# Fitting a nanobody to an acidic, helical site

A surface that mixes carboxylates with leucines poses a chemical problem: a binder has to cover the greasy patches while compensating the charged groups for the water they lose. The target here was a replication-relaxation family protein from Mycobacterium avium, possibly a single domain of it. All structures and binding effects below were computed, and none was measured.

Target sequence: MTTPNTGGSDRLHVVLLRLLADHHNALTTAQLRDLATEDLDRVGGVPLVNEVVYRALRTLLRRGTVRRHRSGGRHVQWSLTPSGRAAVHTESRAQ

Starting nanobody: QVKLEESGGGSVQTGGSLRLTCAASGRISSNSAMGWFRQAPGKEREFVSGILRPYGLTGYADSVKGRFTISRDNAKNTVDLQMNSLKPEDTAIYYCAARRSIGTLSDPARYDYWGQGTQVTVSS

Modelled complex:
Amino acid sequence: MTTPNTGGSDRLHVVLLRLLADHHNALTTAQLRDLATEDLDRVGGVPLVNEVVYRALRTLLRRGTVRRHRSGGRHVQWSLTPSGRAAVHTESRAQ
Amino acid sequence: QVKLEESGGGSVQTGGSLRLTCAASGRISSNSAMGWFRQAPGKEREFVSGILRPYGLTGYADSVKGRFTISRDNAKNTVDLQMNSLKPEDTAIYYCAARRSIGTLSDPARYDYWGQGTQVTVSS
Repeated sequence: MTTPNTGGSDRLHVVLLRLLADHHNALTTAQLRDLATEDLDRVGGVPLVNEVVYRALRTLLRRGTVRRHRSGGRHVQWSLTPSGRAAVHTESRAQ
Repeated sequence: QVKLEESGGGSVQTGGSLRLTCAASGRISSNSAMGWFRQAPGKEREFVSGILRPYGLTGYADSVKGRFTISRDNAKNTVDLQMNSLKPEDTAIYYCAARRSIGTLSDPARYDYWGQGTQVTVSS
């Protein structure tokens, strides 16, 4: 029992998508890390670092829910795709 | 303990403007957020707008983006919501809320303090 499949990754994905929906502007990986840290309820968890957030964002990128931006050598920024925004919106309306 | 008091509500015609102010008393962390939520009769409380204290980074519900502007005055410990181009569907009780930490703006379960609300009524 050395590598349990936890809900932490799913919760991180949900929080990241909501953060991107909240702020219609693109956000950097570091901004997303800082904002997600308090929302993830870190009971029993590892501190949130850039690498963890970046890997989660790459997963969301592969799923087509976020878009990656690189402008003029600045830090990578992230935003929602139409698919990602629809997913967040559908979750808010689901009853 | 933090207390929040809303002011500036009232009645206005469609297309009009109102400015809401939320005054916070008590100590609020520099790493905090404040926001506005609203609730119309028979509906769930919904996010309107929020602001993160550290950078003044703002967020808006899609239904109000471009019409509402949130701002804050650190010296007075207040947050304002300027509401322009008001529509009948903006009619609701507007609540100020604050959370002790930064994070998502749109999740009401994350907010620790709530005001008592101020009525906004937009007539045709």

Numbering runs sequentially along each chain, not by an antibody scheme.

At the start, the binder's CDR2 lay against target His23 and Leu35, while CDR3 reached across the helical residues Arg18, Leu19, Asp22, Asp34, Leu35, Glu38 and Asp39. The framework added contacts with target Asp22, His24 and Arg85. Every swap was made in the binder, and each mutant was built on, and compared with, the best design so far.

## 1. Ser101 and Leu105

Methionine went in place of Ser101, which rested on target Glu38, and tyrosine in place of Leu105, which lay against target Asp22 and His23. The mutant underperformed badly in silico and was dropped. No reliable binding arrangement emerged, so crowding by either larger side chain was only a guess.

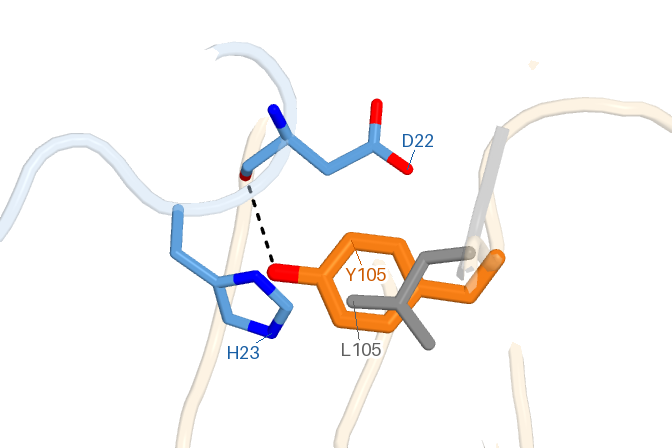
Tyrosine in place of Leu105 near target Asp22 and His23, with the old side chain gray, the new one orange and target residues blue. In every panel, a dashed line is a polar contact in that particular model; the text counts only contacts that most of the models share.

## 2. Asn31

Arginine was put in place of Asn31, a CDR1 residue with no lasting target contact. This mutant outperformed the start in silico and became the best design so far. Arg31 formed a salt bridge with target Asp34, probably because its long, cationic side chain could span a gap that asparagine could not. Binder Tyr55 and Leu57 also settled against target Gln31 and Leu27, respectively.

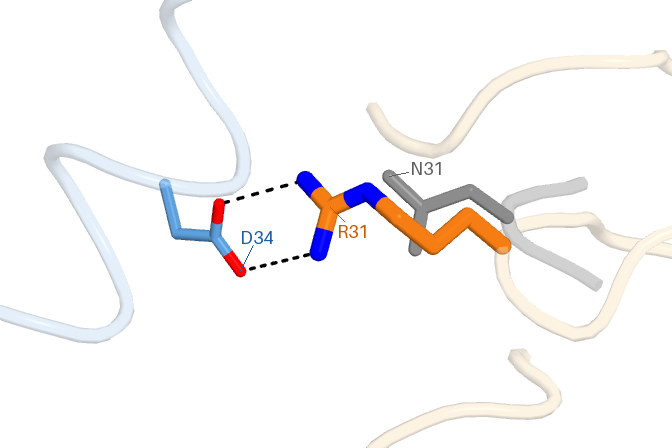
Arginine in place of Asn31, with target Asp34.

## 3. Thr104 and Arg110

Asparagine went in place of both Thr104 and Arg110. The threonine had touched target Arg18 and Leu19 and hydrogen-bonded to Asp39, with which the arginine formed a salt bridge. The pair was predicted to be very harmful and was discarded. The complex could not be modelled confidently, perhaps because asparagine supplies neither threonine's methyl group nor arginine's charge.

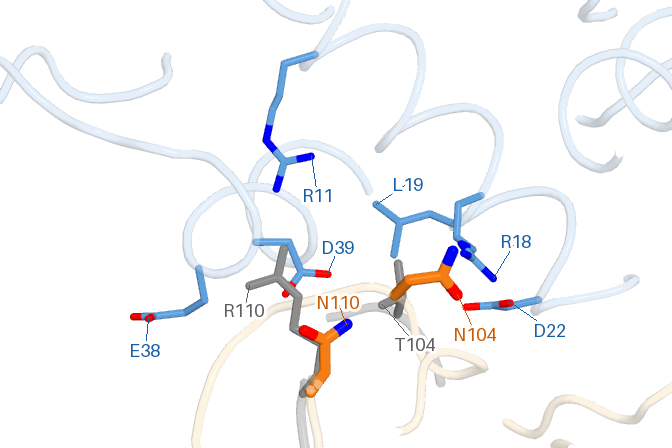
Asparagines in place of Thr104 and Arg110, laid onto the earlier pose, around target Arg18, Leu19 and Asp39.

## 4. Thr58

This mutant had valine in place of Thr58, whose backbone hydrogen-bonded to target His23. The swap was predicted to be harmless, but brought no clear gain and was not kept. Val58 bonded backbone to backbone with target His24, suggesting that the threonine hydroxyl was dispensable.

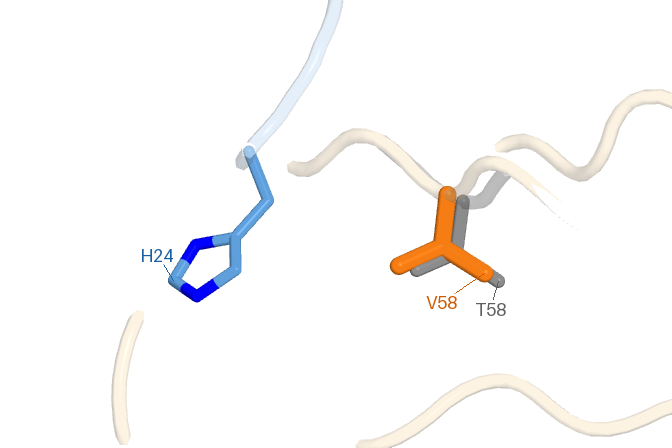
Valine in place of Thr58, beside target His24.

## 5. Tyr55 and Arg99

Arginine was introduced in place of Tyr55, which lay on target Gln31 and hydrogen-bonded to Asp34, and leucine in place of Arg99, a salt-bridge partner of target Asp39. In silico the mutant underperformed by a wide margin and was rejected. Its placement was uncertain; losing either the aromatic contact or the ion pair could have been responsible.

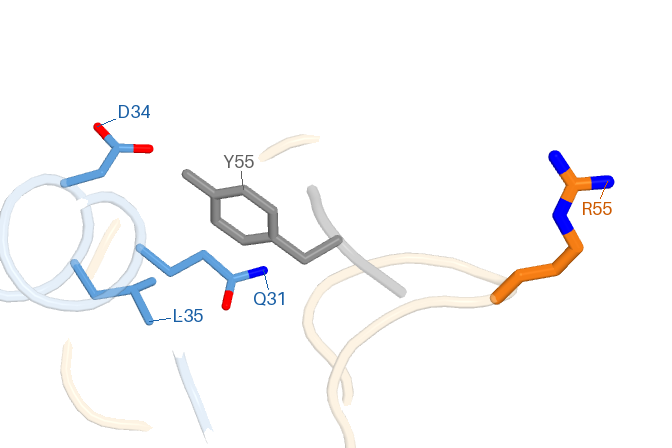
Arginine in place of Tyr55, laid onto the earlier pose, near target Gln31, Asp34 and Leu35.

## 6. Leu57 and Ser106

Serine went in place of Leu57, which covered target His23 and Leu27, and arginine in place of Ser106, which hydrogen-bonded to target Arg18 and Asp22. Together they were predicted to be strongly harmful, and neither was kept. Ser57 hydrogen-bonded to His23 and Arg106 paired with Asp22, but binder Arg99 lost target Asp39. The new polar contacts apparently could not repay the lost packing and the disturbance to CDR3.

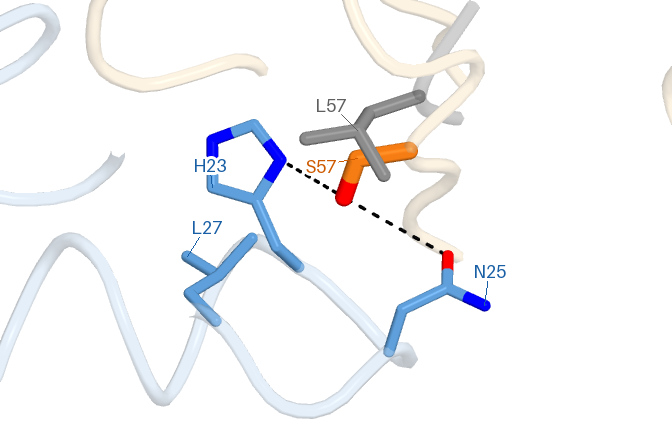
Serine in place of Leu57, with target His23, Asn25 and Leu27.

## 7. Leu52 and Thr58

Aspartate in place of Leu52, which leaned on target His23 and Leu35, was combined with valine in place of Thr58, whose backbone bonded to His23. The mutant outperformed the best design so far in silico, and both swaps were carried forward. Val58 again bonded to the target His24 backbone, while Asp52 only grazed Leu35. Since valine alone had been neutral, the gain probably came from aspartate or the combination, though the contacts did not explain it.

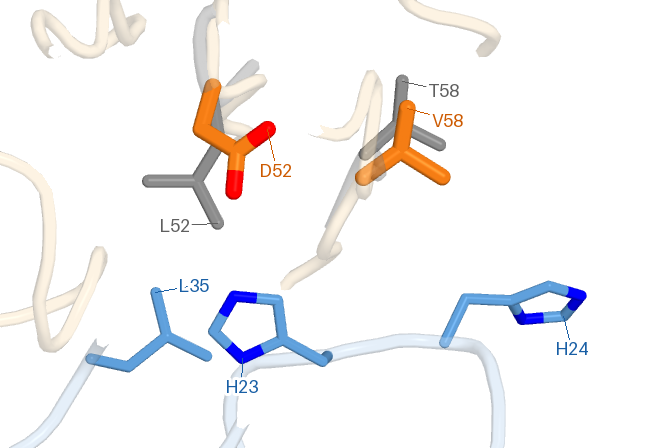
Aspartate in place of Leu52 and valine in place of Thr58, near target His23, His24 and Leu35.

## 8. Tyr55 and Ile102

Arginine went in place of Tyr55, the partner of target Gln31 and Asp34, and serine in place of Ile102, which sat against target Asp34 and Leu35. The mutant underperformed in silico and was set aside. Arg55 paired with Asp34, but binder Arg31 moved to target Glu38, and Ser102 scarcely reached the surface. The likely net effect was a reshuffling of salt bridges with less nonpolar contact.

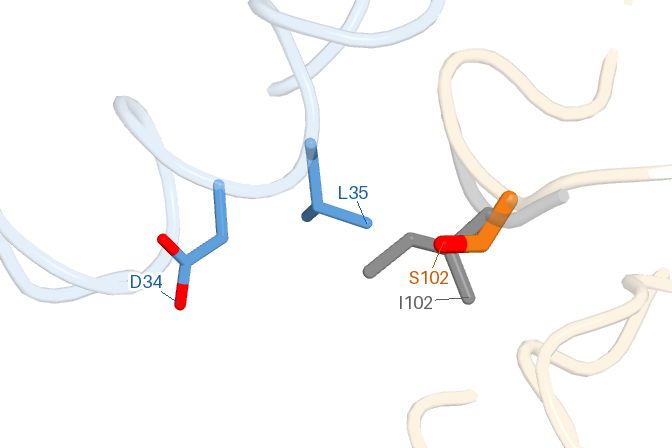
Serine in place of Ile102, near target Asp34 and Leu35.

## 9. Gly59

Tyrosine was tried in place of Gly59, which only brushed target Asp22, His23 and His24. The swap was predicted to be severely harmful, so glycine stayed. The ring lay against Asp22 and His23 and hydrogen-bonded to the latter, yet binder Arg99, Ile102 and Leu105 lost contact with target Asp39, Asp34 and Asp22, respectively. It may have acted as a wedge that unseated CDR3.

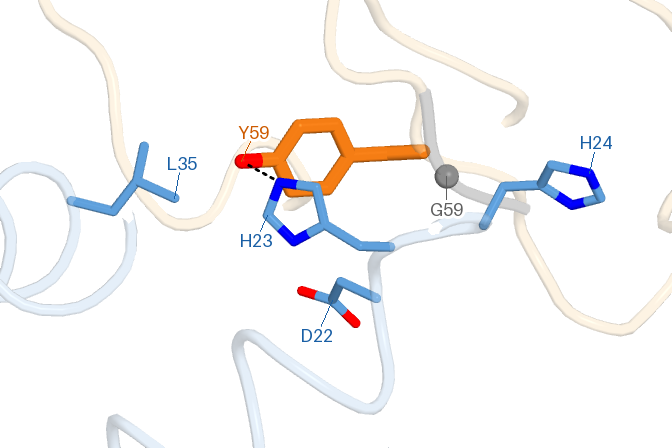
Tyrosine in place of Gly59, with target Asp22, His23, His24 and Leu35.

## 10. Arg99 and Ile102

This mutant carried glycine in place of Arg99, which paired with target Asp39, and phenylalanine in place of Ile102, which touched target Asp34 and Leu35. It underperformed heavily in silico and was abandoned. No trustworthy complex was obtained; lost charge, a looser loop or an ill-fitting ring could each have contributed.

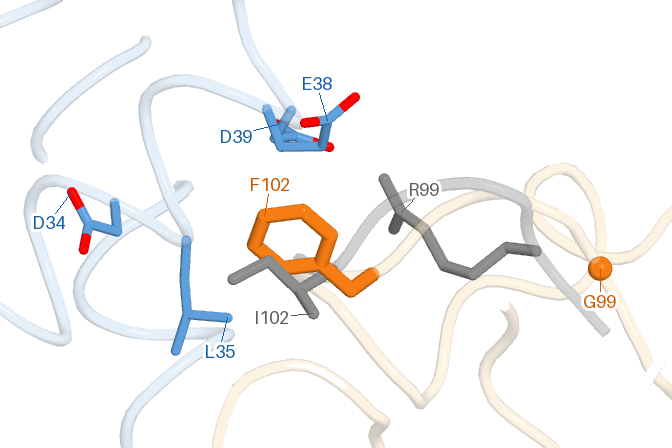
Glycine in place of Arg99 and phenylalanine in place of Ile102, near target Asp34, Leu35, Glu38 and Asp39.

## 11. Arg99

Tyrosine in place of Arg99, the partner of target Asp39, was tested alone. It was predicted to be very harmful and was not retained. Tyr99 hardly met Asp39, binder Thr104 left target Leu19, and binder Arg31, Ser101 and Ile102 made new contacts with target Glu38. This suggested that the salt bridge helped hold CDR3 in register.

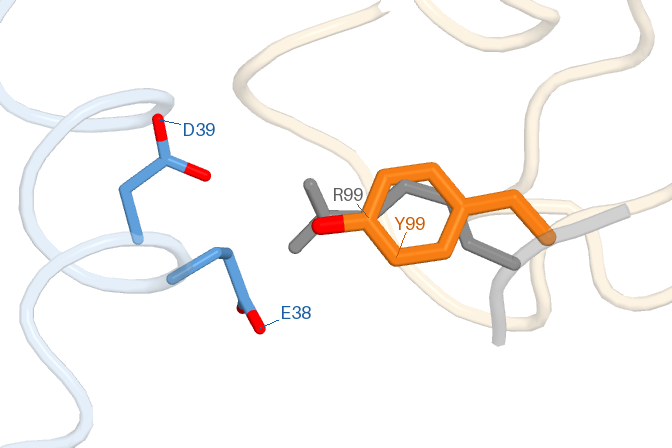
Tyrosine in place of Arg99, with target Glu38 and Asp39.

## 12. Leu105 and Ser106

Valine went in place of Leu105, which touched target Asp22 and His23, and threonine in place of Ser106, which hydrogen-bonded to Asp22. The mutant underperformed sharply in silico and was dropped. Both new residues still met Asp22, but Val105 fell short of His23, and binder Arg99 and Thr104 lost their bonds to target Asp39. Branching next to the backbone may have distorted the loop.

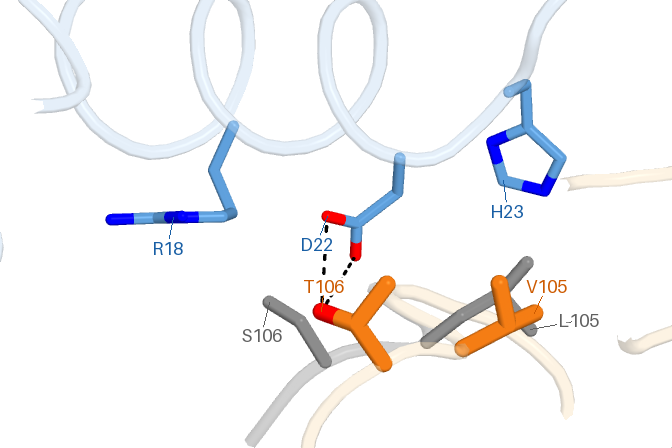
Valine in place of Leu105 and threonine in place of Ser106, near target Arg18, Asp22 and His23.

## 13. Val58 and Gly103

Arginine was put in place of Val58, backbone-bonded to target His24, and glutamine in place of Gly103, which skimmed target Leu19, His23, Leu35 and Asp39. The prediction was that the pair would be very harmful, and it was rejected. No dependable arrangement was found. With so many neighbours, position 103 may have lacked room for a side chain, although Arg58 could not be ruled out.

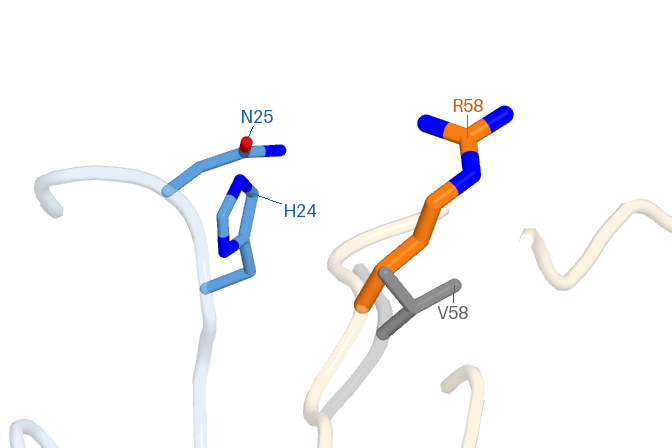
Arginine in place of Val58, beside target His24 and Asn25.

## 14. Val58 and Arg99

Threonine returned in place of Val58, the backbone partner of target His24, along with tyrosine in place of Arg99, which paired with target Asp39. This mutant underperformed in silico and was not kept. Thr58 preserved the His24 bond and added one to target Asn25, but Tyr99 found no lasting partner. Given the result with tyrosine alone, the missing salt bridge was the likelier cause.

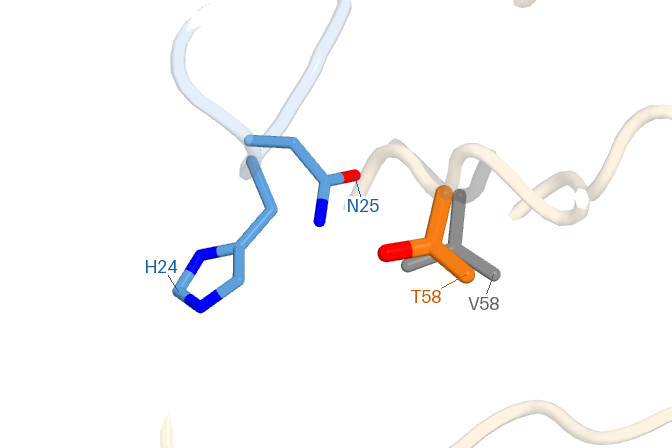
Threonine in place of Val58, with target His24 and Asn25.

## 15. Ile102

The only swap was asparagine in place of Ile102, which rested on target Asp34 and Leu35. It was predicted to be harmful, and isoleucine remained. Asn102 still touched Leu35 but no longer lay against Asp34. A polar amide was probably a poorer cover for the leucine than a branched hydrocarbon of similar size.

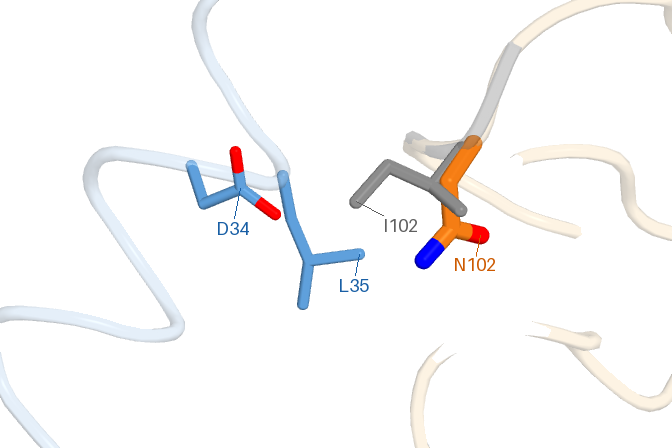
Asparagine in place of Ile102, near target Asp34 and Leu35.

## 16. Leu57 and Val58

Tryptophan went in place of Leu57, which covered target His23 and Leu27, and threonine in place of Val58, backbone-bonded to target His24. In silico the mutant underperformed, so it was discarded. Trp57 spread over target Leu27, Gln31 and Leu35 but left His23. Thr58 lacked the backbone bond, and binder Tyr55 lost target Gln31, so the bulky indole may have displaced its neighbours.

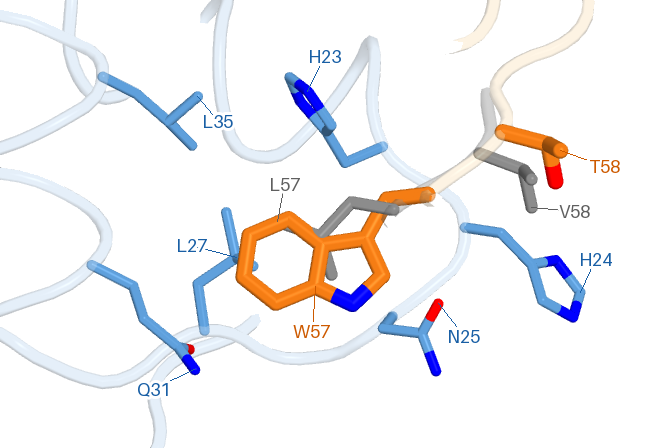
Tryptophan in place of Leu57 and threonine in place of Val58, near target His23, His24, Leu27, Gln31 and Leu35.

## 17. Pro54 and Asp112

Lysine was introduced in place of Pro54 in CDR2, and arginine in place of Asp112 in CDR3. Neither old residue had a persistent target contact. The pair was predicted to be helpful, and the mutant became the best design so far. Lys54 formed a salt bridge with target Asp34, and binder Arg110 gained one with target Asp41. Arg112 found no steady partner, but its charge may have suited the acidic surface from a distance. Neither swap could be credited alone.

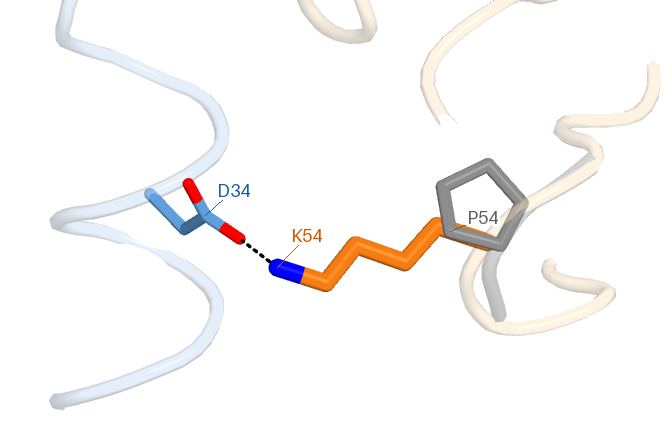
Lysine in place of Pro54, with target Asp34.

## 18. Gly103 and Leu105

Tryptophan went in place of Gly103, lightly touching target Leu19, His23, Leu35 and Asp39, and tyrosine in place of Leu105, which lay on target Asp22 and His23. The mutant underperformed greatly in silico and was dropped. Its position on the target was unresolved, plausibly because the rings overfilled a close-fitting stretch of CDR3.

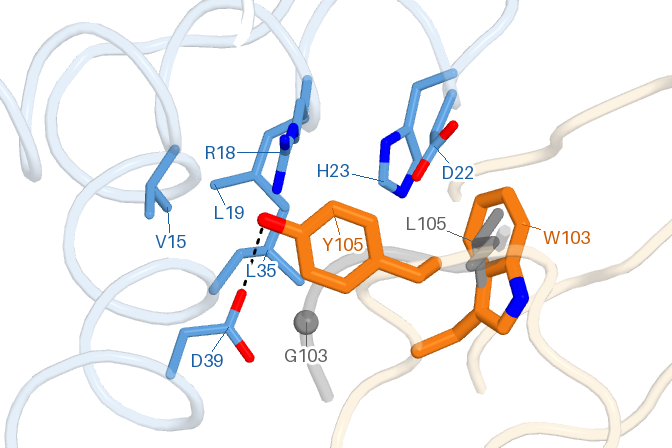
Tryptophan in place of Gly103 and tyrosine in place of Leu105, near target Leu19, Asp22, His23, Leu35 and Asp39.

## 19. Ile102 and Gly103

Serine in place of Ile102, the partner of target Asp34 and Leu35, came with methionine in place of Gly103, close to target Leu19 and Leu35. The swaps were predicted to be highly harmful and were rejected. No credible complex emerged. Every side chain tried at position 103 had accompanied this result, which suggested crowding, though none was tested alone.

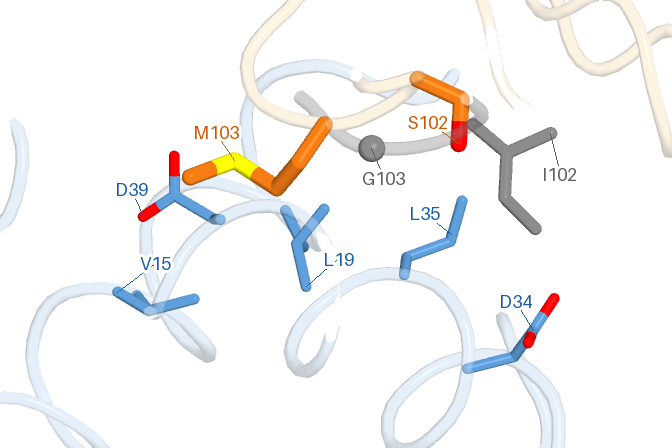
Serine in place of Ile102 and methionine in place of Gly103, near target Leu19, Asp34, Leu35 and Asp39.

## What the predictions favored

Mutant 17 was the best overall. It carried Arg31, Asp52, Lys54, Val58 and Arg112, had a confidently modelled interface, and far outperformed the start in silico.

Final nanobody: QVKLEESGGGSVQTGGSLRLTCAASGRISSRSAMGWFRQAPGKEREFVSGIDRKYGLVGYADSVKGRFTISRDNAKNTVDLQMNSLKPEDTAIYYCAARRSIGTLSDPARYRYWGQGTQVTVSS

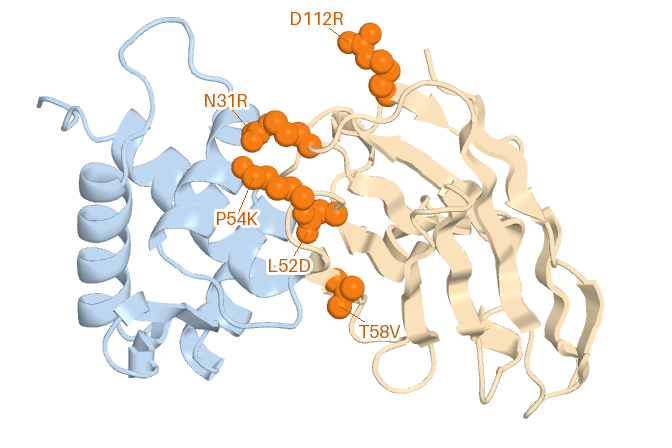
The final complex, with the target pale blue, the binder pale orange and the side chains that differ from the start as orange spheres.

The predictions favored long, cationic binder side chains facing the target's carboxylates: Arg31 and Lys54 at Asp34, Arg99 at Asp39, and Arg110 at Asp39 and Asp41, despite nearby target Arg11. Between the charges, they favored medium-sized aliphatic residues, with binder Ile102 on target Leu35 and binder Leu57 and Leu105 on target His23. The small hydroxyl residues Thr104 and Ser106 bonded to target Asp39 and Asp22, and Tyr55 met target Gln31 and Asp34. Position 58 worked through its backbone and accepted valine or threonine.

The predictions argued against removing the charge at binder position 99, making 102 polar, or adding bulk at Gly59 and probably Gly103. Apart from positions 31, 58, 59, 99 and 102, these preferences rested on combined swaps and modelled contacts. Overall, the target appeared to want positive charge added at previously idle positions, with the close fit of CDR3 left intact.